# Fitting a Helical Minibinder to a Legionella Iron-Trafficking Protein

A binder that covers a mixed surface must bury its nonpolar side chains without leaving the neighboring polar groups short of partners. The probable Fe(2+)-trafficking protein of Legionella pneumophila poses this problem at a site where helices and loops interleave hydrocarbon with hydroxyls, amides and charges.

Target sequence: MSRTVFCCKLKQEAEGLEKQPFPGELGKKVFNEVSKQAWNMWLSHQTMLINEYRLNLIEARAREFLKEEMQKYFFGEGSDKPSGYKEIK

Starting minibinder, 64 residues: SEELIEVIKEYREFLKKLREEMEKKGLGLFELLASDPELRKEFIKASNKFMEAMLAEILKEEQS

Predicted structure:
Amino acid sequence: MSRTVFCCKLKQEAEGLEKQPFPGELGKKVFNEVSKQAWNMWLSHQTMLINEYRLNLIEARAREFLKEEMQKYFFGEGSDKPSGYKEIK
Amino acid sequence: SEELIEVIKEYREFLKKLREEMEKKGLGLFELLASDPELRKEFIKASNKFMEAMLAEILKEEQS
């Protein structure tokens, strides 16, 4: 049985994740706003970032980088910014 | 944490396997995963395990 969300990345309704992917408020936001397809696209994008930048995942700053890139990938540079601000210019 | 470090080590081994397959077959990541459904399933599983462990640690620290 699948659930549907309005996916912020795909800009359409799509099959959502079966469970919250990680704990906390950010995890709830992803669960509510990101589809399974978009999440899987991020997993691939993350892998390319790790390979491209040769990230050392033991380092906390590499993991923080990935968290920030995930947030940009789904929500832009700020999840609290309305989409209208991107159109000002 | 020691738990996160072990998850990271497992993930790095999986990513090494993935890079070796990409090189062996001359395929990019998307093409490789499209061509091998079992590997794609492993990729999603390994990637989800890493993401959950990593973000749980980061977000725990931010809440304290």

All structures and outcomes here come from computational prediction, with no experimental measurement of binding.

Initially, binder helix 1 runs past target I50, L57 and I58, and helix 2 meets target S44, T47 and M48. Helix 3 stretches from target W39 and L43 to target F22, P23 and K67. Each variant mutates the best binder so far, called the incumbent, and is compared with it.

## 1. I44N, E52V and E62W

Binder I44 grazes target N40 and L43, while binder E52 grazes target P21 and F22. Binder E62 forms a salt bridge with target K67, close to the like charge of target E64. With all three replaced, predicted binding is far weaker.

The asparagine meets target N40, the valine remains peripheral, and the tryptophan lies against target P23. Losing the salt bridge may contribute, although the mutations cannot be separated.

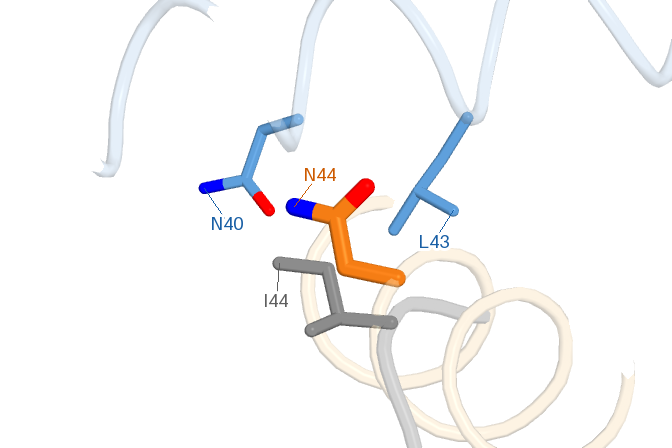
I44N beside target N40 and L43, with the old side chain in gray, the new one in orange and target residues in blue. Here and below, any dashes link polar atoms that lie close in one sampled model; a bond that most other predictions lack is treated as absent in the text.

## 2. L29H, F43M and L55E

Binder L29 and F43 both cover target S44 and T47, the latter also reaching target L43. Binder L55 sits among target F22, K67 and M70. This variant slightly underperforms in silico.

The histidine hydrogen-bonds to target N51 as binder R19 stops doing so, and the methionine keeps the phenylalanine's partners. The glutamate loses target M70. Largely offsetting exchanges may keep the cost small.

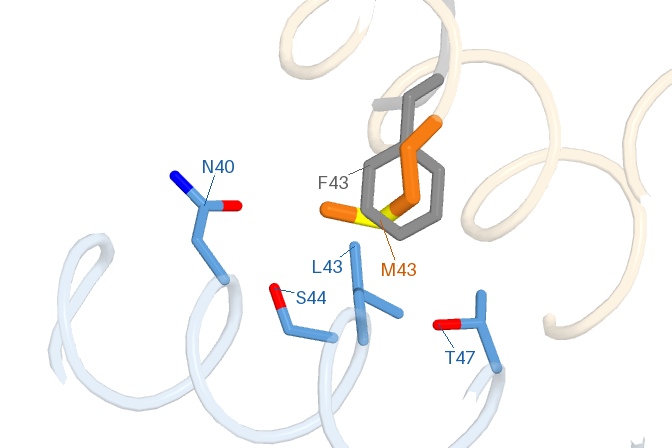
F43M with target N40, L43, S44 and T47.

## 3. I8S

In helix 1, binder I8 rests against target loop residues L57 and I58. Substituting serine raises predicted affinity, and this variant becomes the incumbent.

Serine keeps both partners, binder K9 gains target I58, and binder L59 shifts from target F22 to P23. A smaller side chain might let the binder settle differently, but the contacts offer no clear explanation.

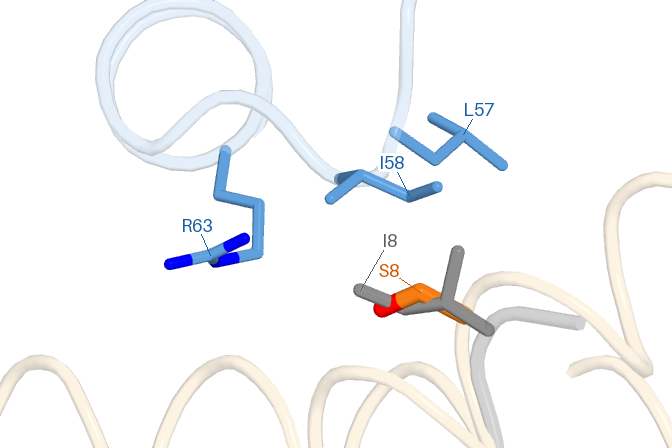
I8S near target L57, I58 and R63.

## 4. R40T and L59M

On helix 3, binder R40 brushes target N40, and binder L59 leans on target P23. The predicted effect is strongly negative.

Threonine makes no lasting contact, and methionine trades target P23 for L26. The branched leucine may fit this loop better, though the threonine could share responsibility.

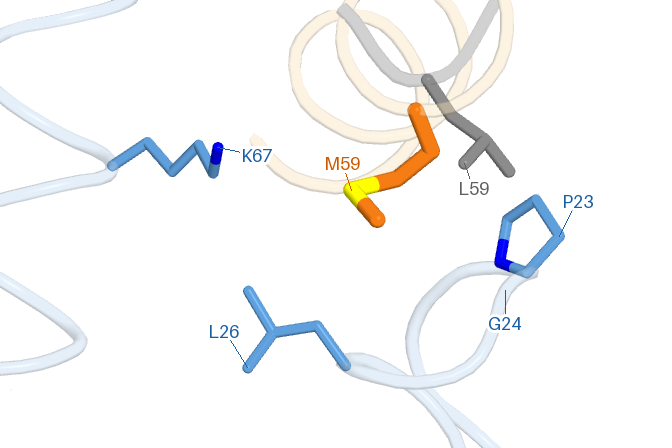
L59M among target P23, G24, L26 and K67.

## 5. L29Y and F50I

Binder L29 covers target S44 and T47, while binder F50 spans target L57 and L66. Predicted affinity falls steeply.

Tyrosine retains the leucine's contacts and adds a hydrogen bond to the backbone of target S44. Isoleucine reaches only target L57. The added bond may be poor compensation for an aromatic ring large enough to bridge two leucines.

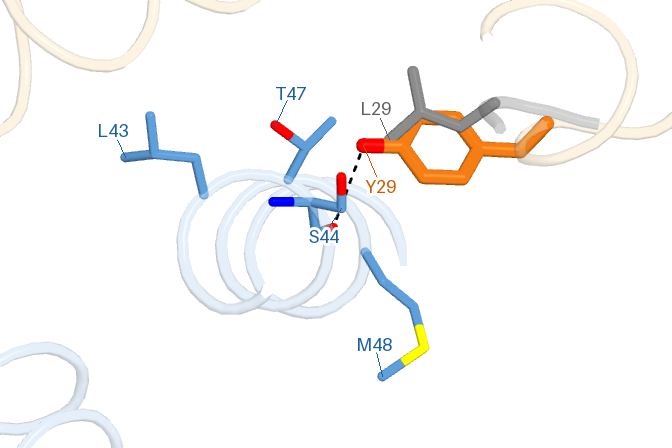
L29Y alongside target L43, S44, T47 and M48.

## 6. R12M and L55M

Binder R12 only skims target N56, L57 and I58, whereas binder L55 nestles against target F22, K67 and M70. The double mutant outperforms the incumbent in silico, and both methionines are carried forward with I8S.

Binder M12 now lies firmly against the loop that arginine skimmed, and binder M55 keeps the leucine's partners. Covering the loop with a flexible, uncharged chain is a plausible source of the gain, but neither mutation is tested alone.

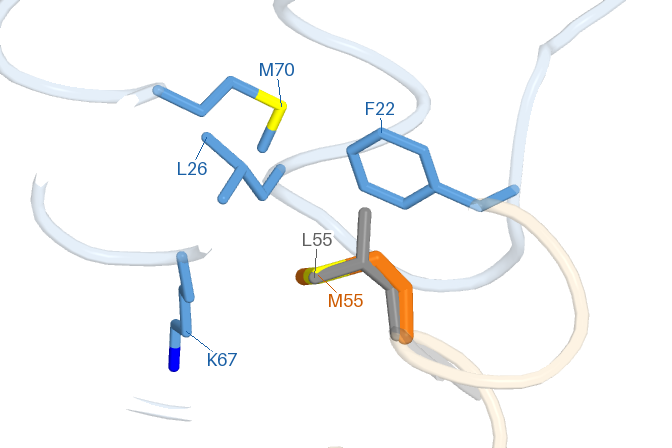
L55M with target F22, L26, K67 and M70.

## 7. I5M, F43H and K60R

Binder I5 lightly touches target I58, binder F43 covers target L43, S44 and T47, and binder K60 has no stable partner. Predicted binding is essentially unchanged, so the incumbent stays.

Methionine engages target I58 more fully, histidine keeps target L43 and hydrogen-bonds to target T47, and arginine remains unengaged. These gains may be minor, or balanced by contacts lost along helix 3.

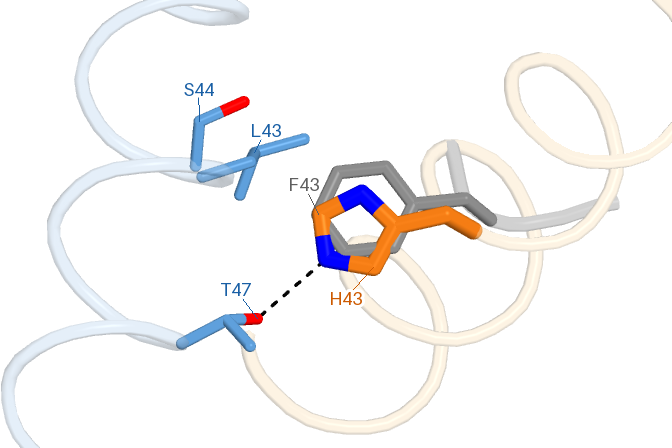
F43H facing target L43, S44 and T47.

## 8. M12H, I58G and E61Q

Binder M12 covers the target loop from N56 to I58. The binder's own I58 lies across target R63, E64 and K67, and binder E61 pairs with target R63. In silico, the variant underperforms by a wide margin.

Histidine and glycine make only glancing contacts, glutamine makes no steady one, and binder E62 loses its salt bridge. Reduced packing at two patches probably matters, and glycine may also destabilize helix 3.

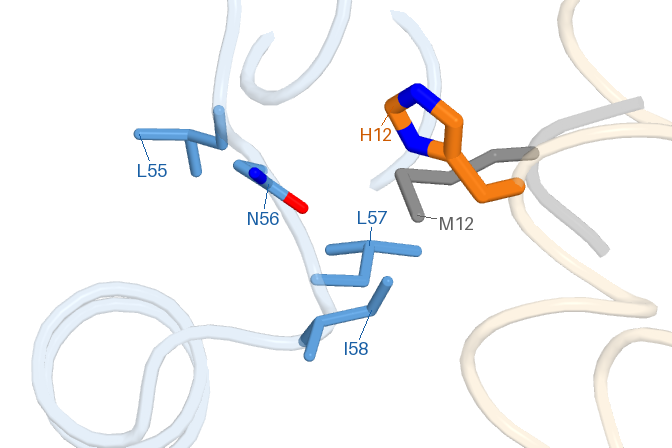
M12H beside target L55, N56, L57 and I58.

## 9. F43H

Binder F43, which rests on target L43, S44 and T47, now changes alone. The predicted effect is neutral, and the mutation is not adopted here.

Histidine again contacts target L43 and hydrogen-bonds to target T47. A surface that offers both hydrocarbon and hydroxyl groups appears to accept either ring.

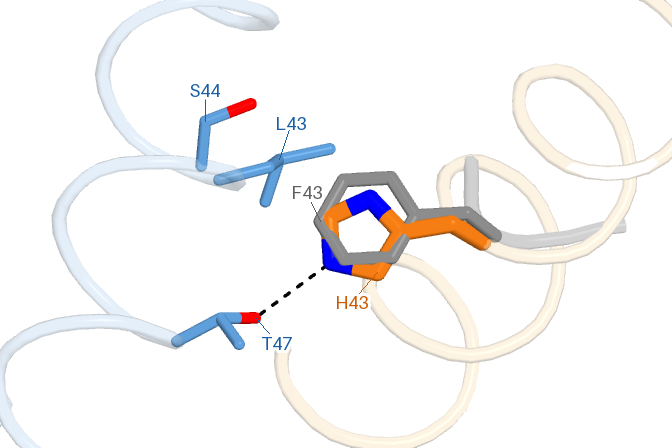
F43H with target L43, S44 and T47.

## 10. L33R, E52I and I58Q

Binder L33 brushes target S44, binder E52 skims target P21, F22 and P23, and binder I58 presses against target R63, E64 and K67. Much weaker binding is predicted.

Arginine hydrogen-bonds to target S44, isoleucine meets target F22, and glutamine hydrogen-bonds to target E64 and K67. However, binder L29 and F43 both lose target T47. New hydrogen bonds must repay the cost of displacing water, and these may not make up for the disturbed packing.

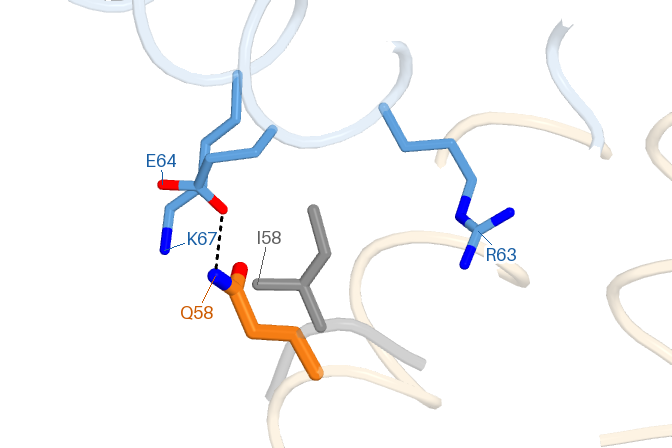
Binder mutation I58Q near target R63, E64 and K67.

## 11. I5M, Y11H and R40A

Binder Y11 rests on target L57, while binder I5 and R40 graze target I58 and N40, respectively. Predicted affinity holds level, leaving the incumbent in place.

Histidine preserves the contact with target L57, methionine settles against target I58, and alanine has no steady partner. The arginine's faint contact seems dispensable.

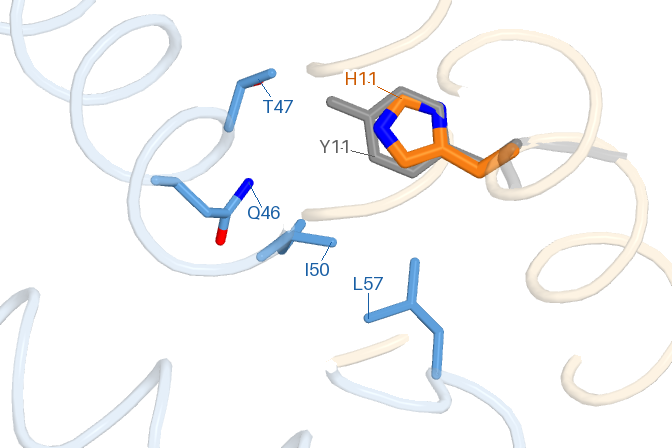
Y11H among target Q46, T47, I50 and L57.

## 12. M12W and M55V

Binder M12 contacts target N56, L57 and I58, and binder M55 contacts target F22, K67 and M70. Replacing both produces a large fall in predicted affinity.

Tryptophan leaves the loop for target I50, and valine retains only target F22. One side chain may be too bulky for its place and the other too short, with their shares of the loss unresolved.

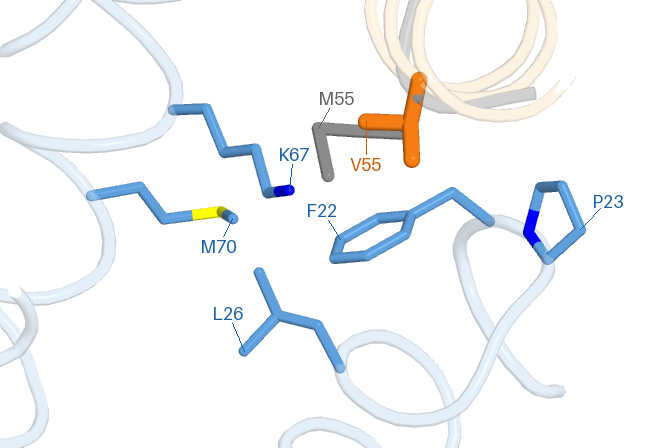
M55V with target F22, P23, L26, K67 and M70.

## 13. F43S

Serine replaces the binder ring that covers target L43, S44 and T47. The result underperforms the incumbent in silico.

The new side chain makes only faint contact with target T47. Since histidine is tolerated here, the likely problem is insufficient reach more than polarity.

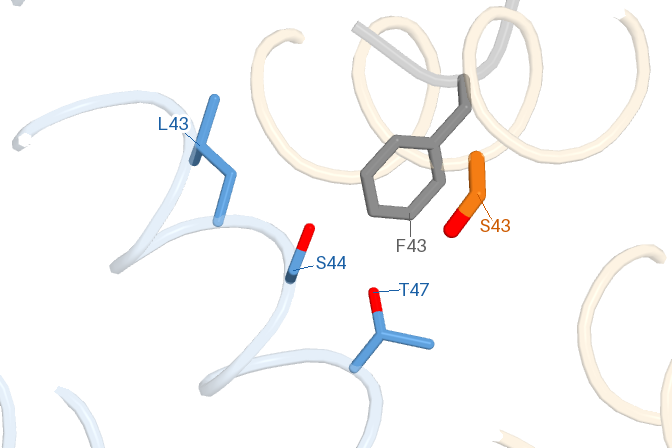
F43S opposite target L43, S44 and T47.

## 14. E6R and L59A

Binder E6 has no lasting target contact, whereas binder L59 lies against target P23. The predicted effect is negative.

Neither replacement holds a contact, and the rest of the interface is unchanged. Uncovering the proline ring is the simplest interpretation, although the charge reversal could also contribute.

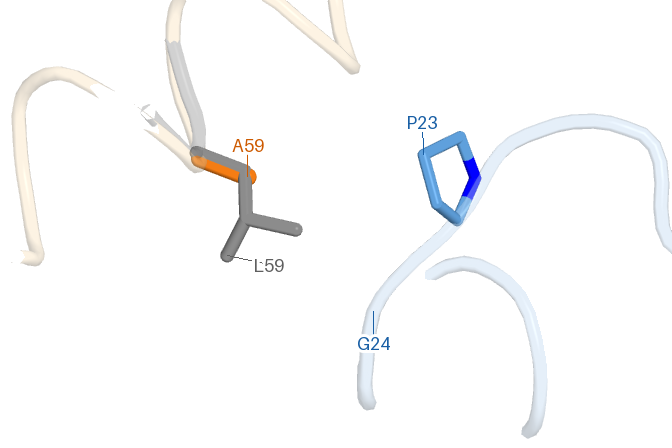
L59A near target P23 and G24.

## 15. F30D and F50R

Binder F30 covers target S44 and M48, and binder F50 bridges target L57 and L66. With charges in place of both rings, predicted binding weakens.

Aspartate hydrogen-bonds to target S44 and arginine to target Q46, but the rings' packing disappears. The target's methionine and leucines probably favor nonpolar partners, which cost less to remove from water.

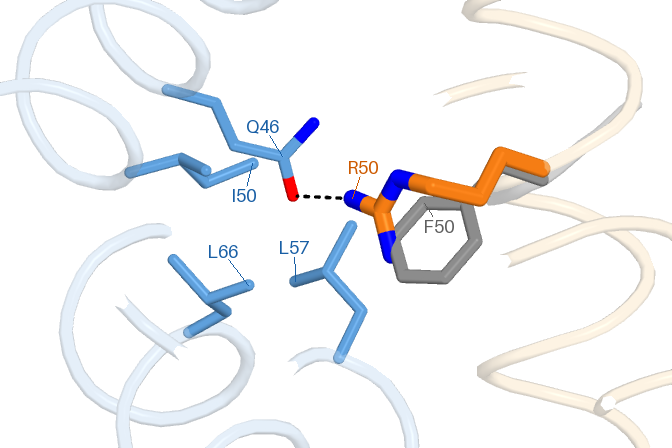
F50R among target Q46, I50, L57 and L66.

## 16. I5M, R40K and E61K

Binder I5 and R40 lightly touch target I58 and N40, respectively. Binder E61 forms a salt bridge with target R63 but also sits near target E64. Predicted affinity scarcely moves, and the incumbent is retained.

Methionine contacts target I58, binder K40 has no steady partner, and binder K61 grazes target A60. The lost salt bridge may be worth little because a repulsion accompanies it.

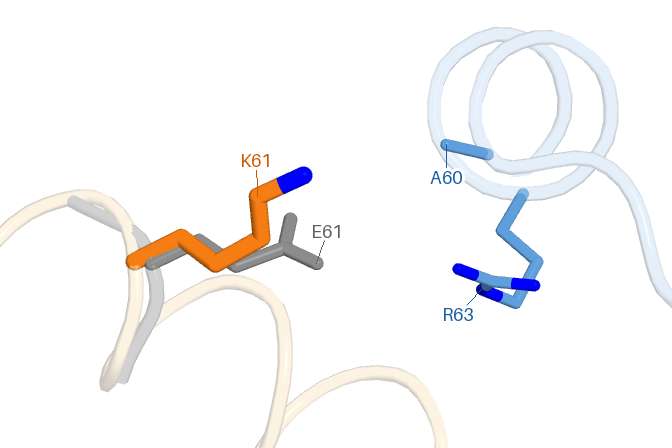
E61K beside target A60 and R63.

## 17. I58M

Binder I58 lies across target R63, E64 and K67. Methionine performs about equally in silico and is not carried forward.

It keeps the same partners. Charged side chains have hydrocarbon stems, and either nonpolar residue seems able to rest against them.

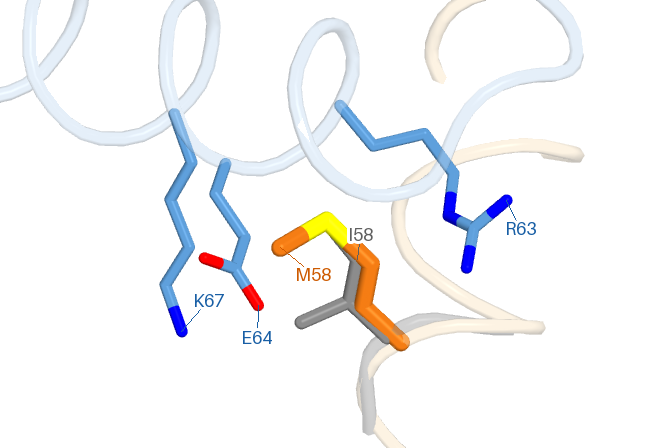
Binder mutation I58M with target R63, E64 and K67.

## 18. N48I

In helix 3, binder N48 hydrogen-bonds to target W39. Predicted affinity falls with isoleucine in its place.

The new side chain merely brushes target W39 and L43. It cannot accept a hydrogen bond from the indole NH, which likely explains why added hydrophobicity is unhelpful here.

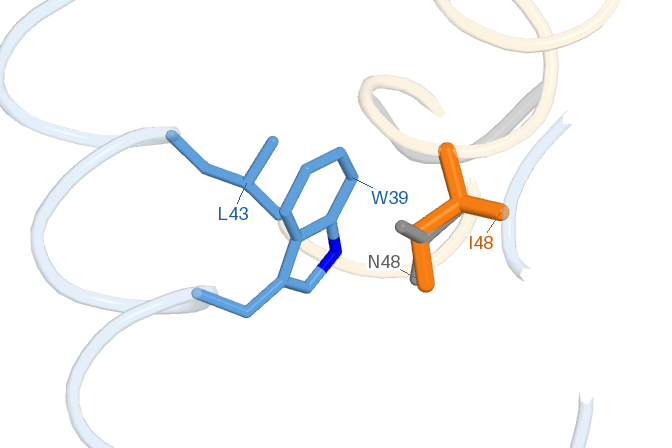
N48I next to target W39 and L43.

## 19. S8I, F43H and E57D

In the incumbent, binder S8 contacts target L57, binder F43 covers target L43, S44 and T47, and binder E57 skims target R63. Predicted binding is slightly stronger, making this the new incumbent.

The restored isoleucine reaches target L57, I58 and R63, histidine hydrogen-bonds to target T47, and aspartate remains peripheral. Broader packing may help, but no mutation can take sole credit. Because variant 3 favors serine, the preference at binder position 8 may depend on neighbors such as binder M12.

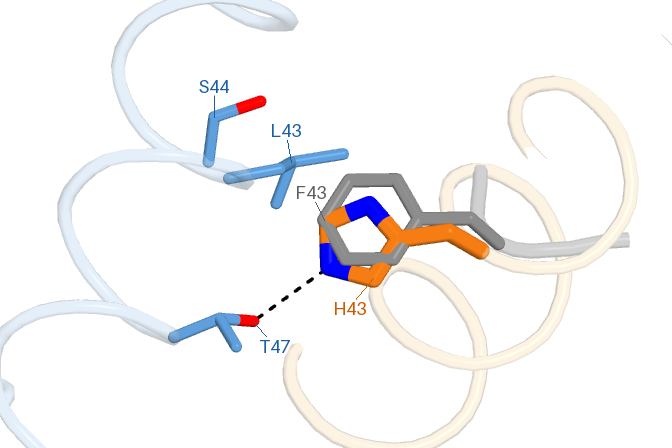
F43H alongside target L43, S44 and T47.

## The resulting design and the target's preferences

Variant 19 is the overall best, with far stronger predicted binding than the start. It carries R12M, F43H, L55M and E57D, with position 8 back at isoleucine.

Final sequence: SEELIEVIKEYMEFLKKLREEMEKKGLGLFELLASDPELRKEHIKASNKFMEAMMADILKEEQS

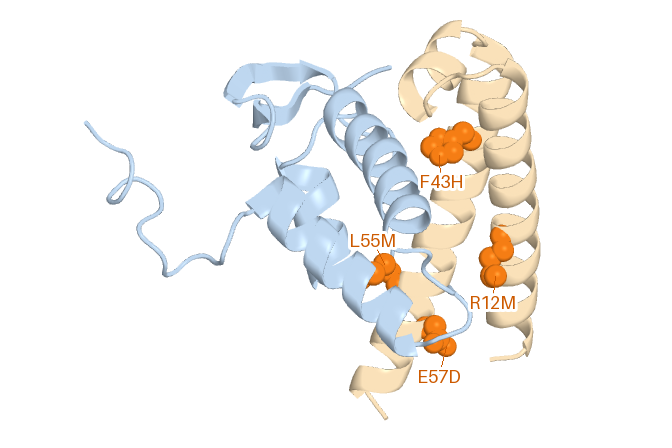
The final complex, with the target in pale blue, the binder in pale orange and side chains that differ from the start as orange spheres.

The predictions favor nonpolar side chains sized to their patches. Binder I5, I8, Y11 and M12 cover the target loop at L57 and I58, binder L29 and F30 flank target M48, and binder F50 bridges target L57 and L66. Farther along helix 3, binder M55 reaches target F22 and K67, and binder L59 covers target P23. Isoleucine or methionine suits binder position 58. Much of this evidence comes from combined mutations, and binder M51 and M54, though also in the interface, are never varied.

Polar groups are favored at particular places. Binder N48 supplies a partner for target W39, and binder position 43 accepts phenylalanine or histidine, both large enough to reach target L43 and T47. The salt bridge from binder E62 to target K67 persists, while that of binder E61 appears optional.

The predictions disfavor serine at binder position 43 and isoleucine at 48, along with combinations that shorten 55, 58 or 59, put a ring at 12, or charge 30 and 50. In these models, extra hydrogen bonds seldom compensate for surrendered nonpolar packing.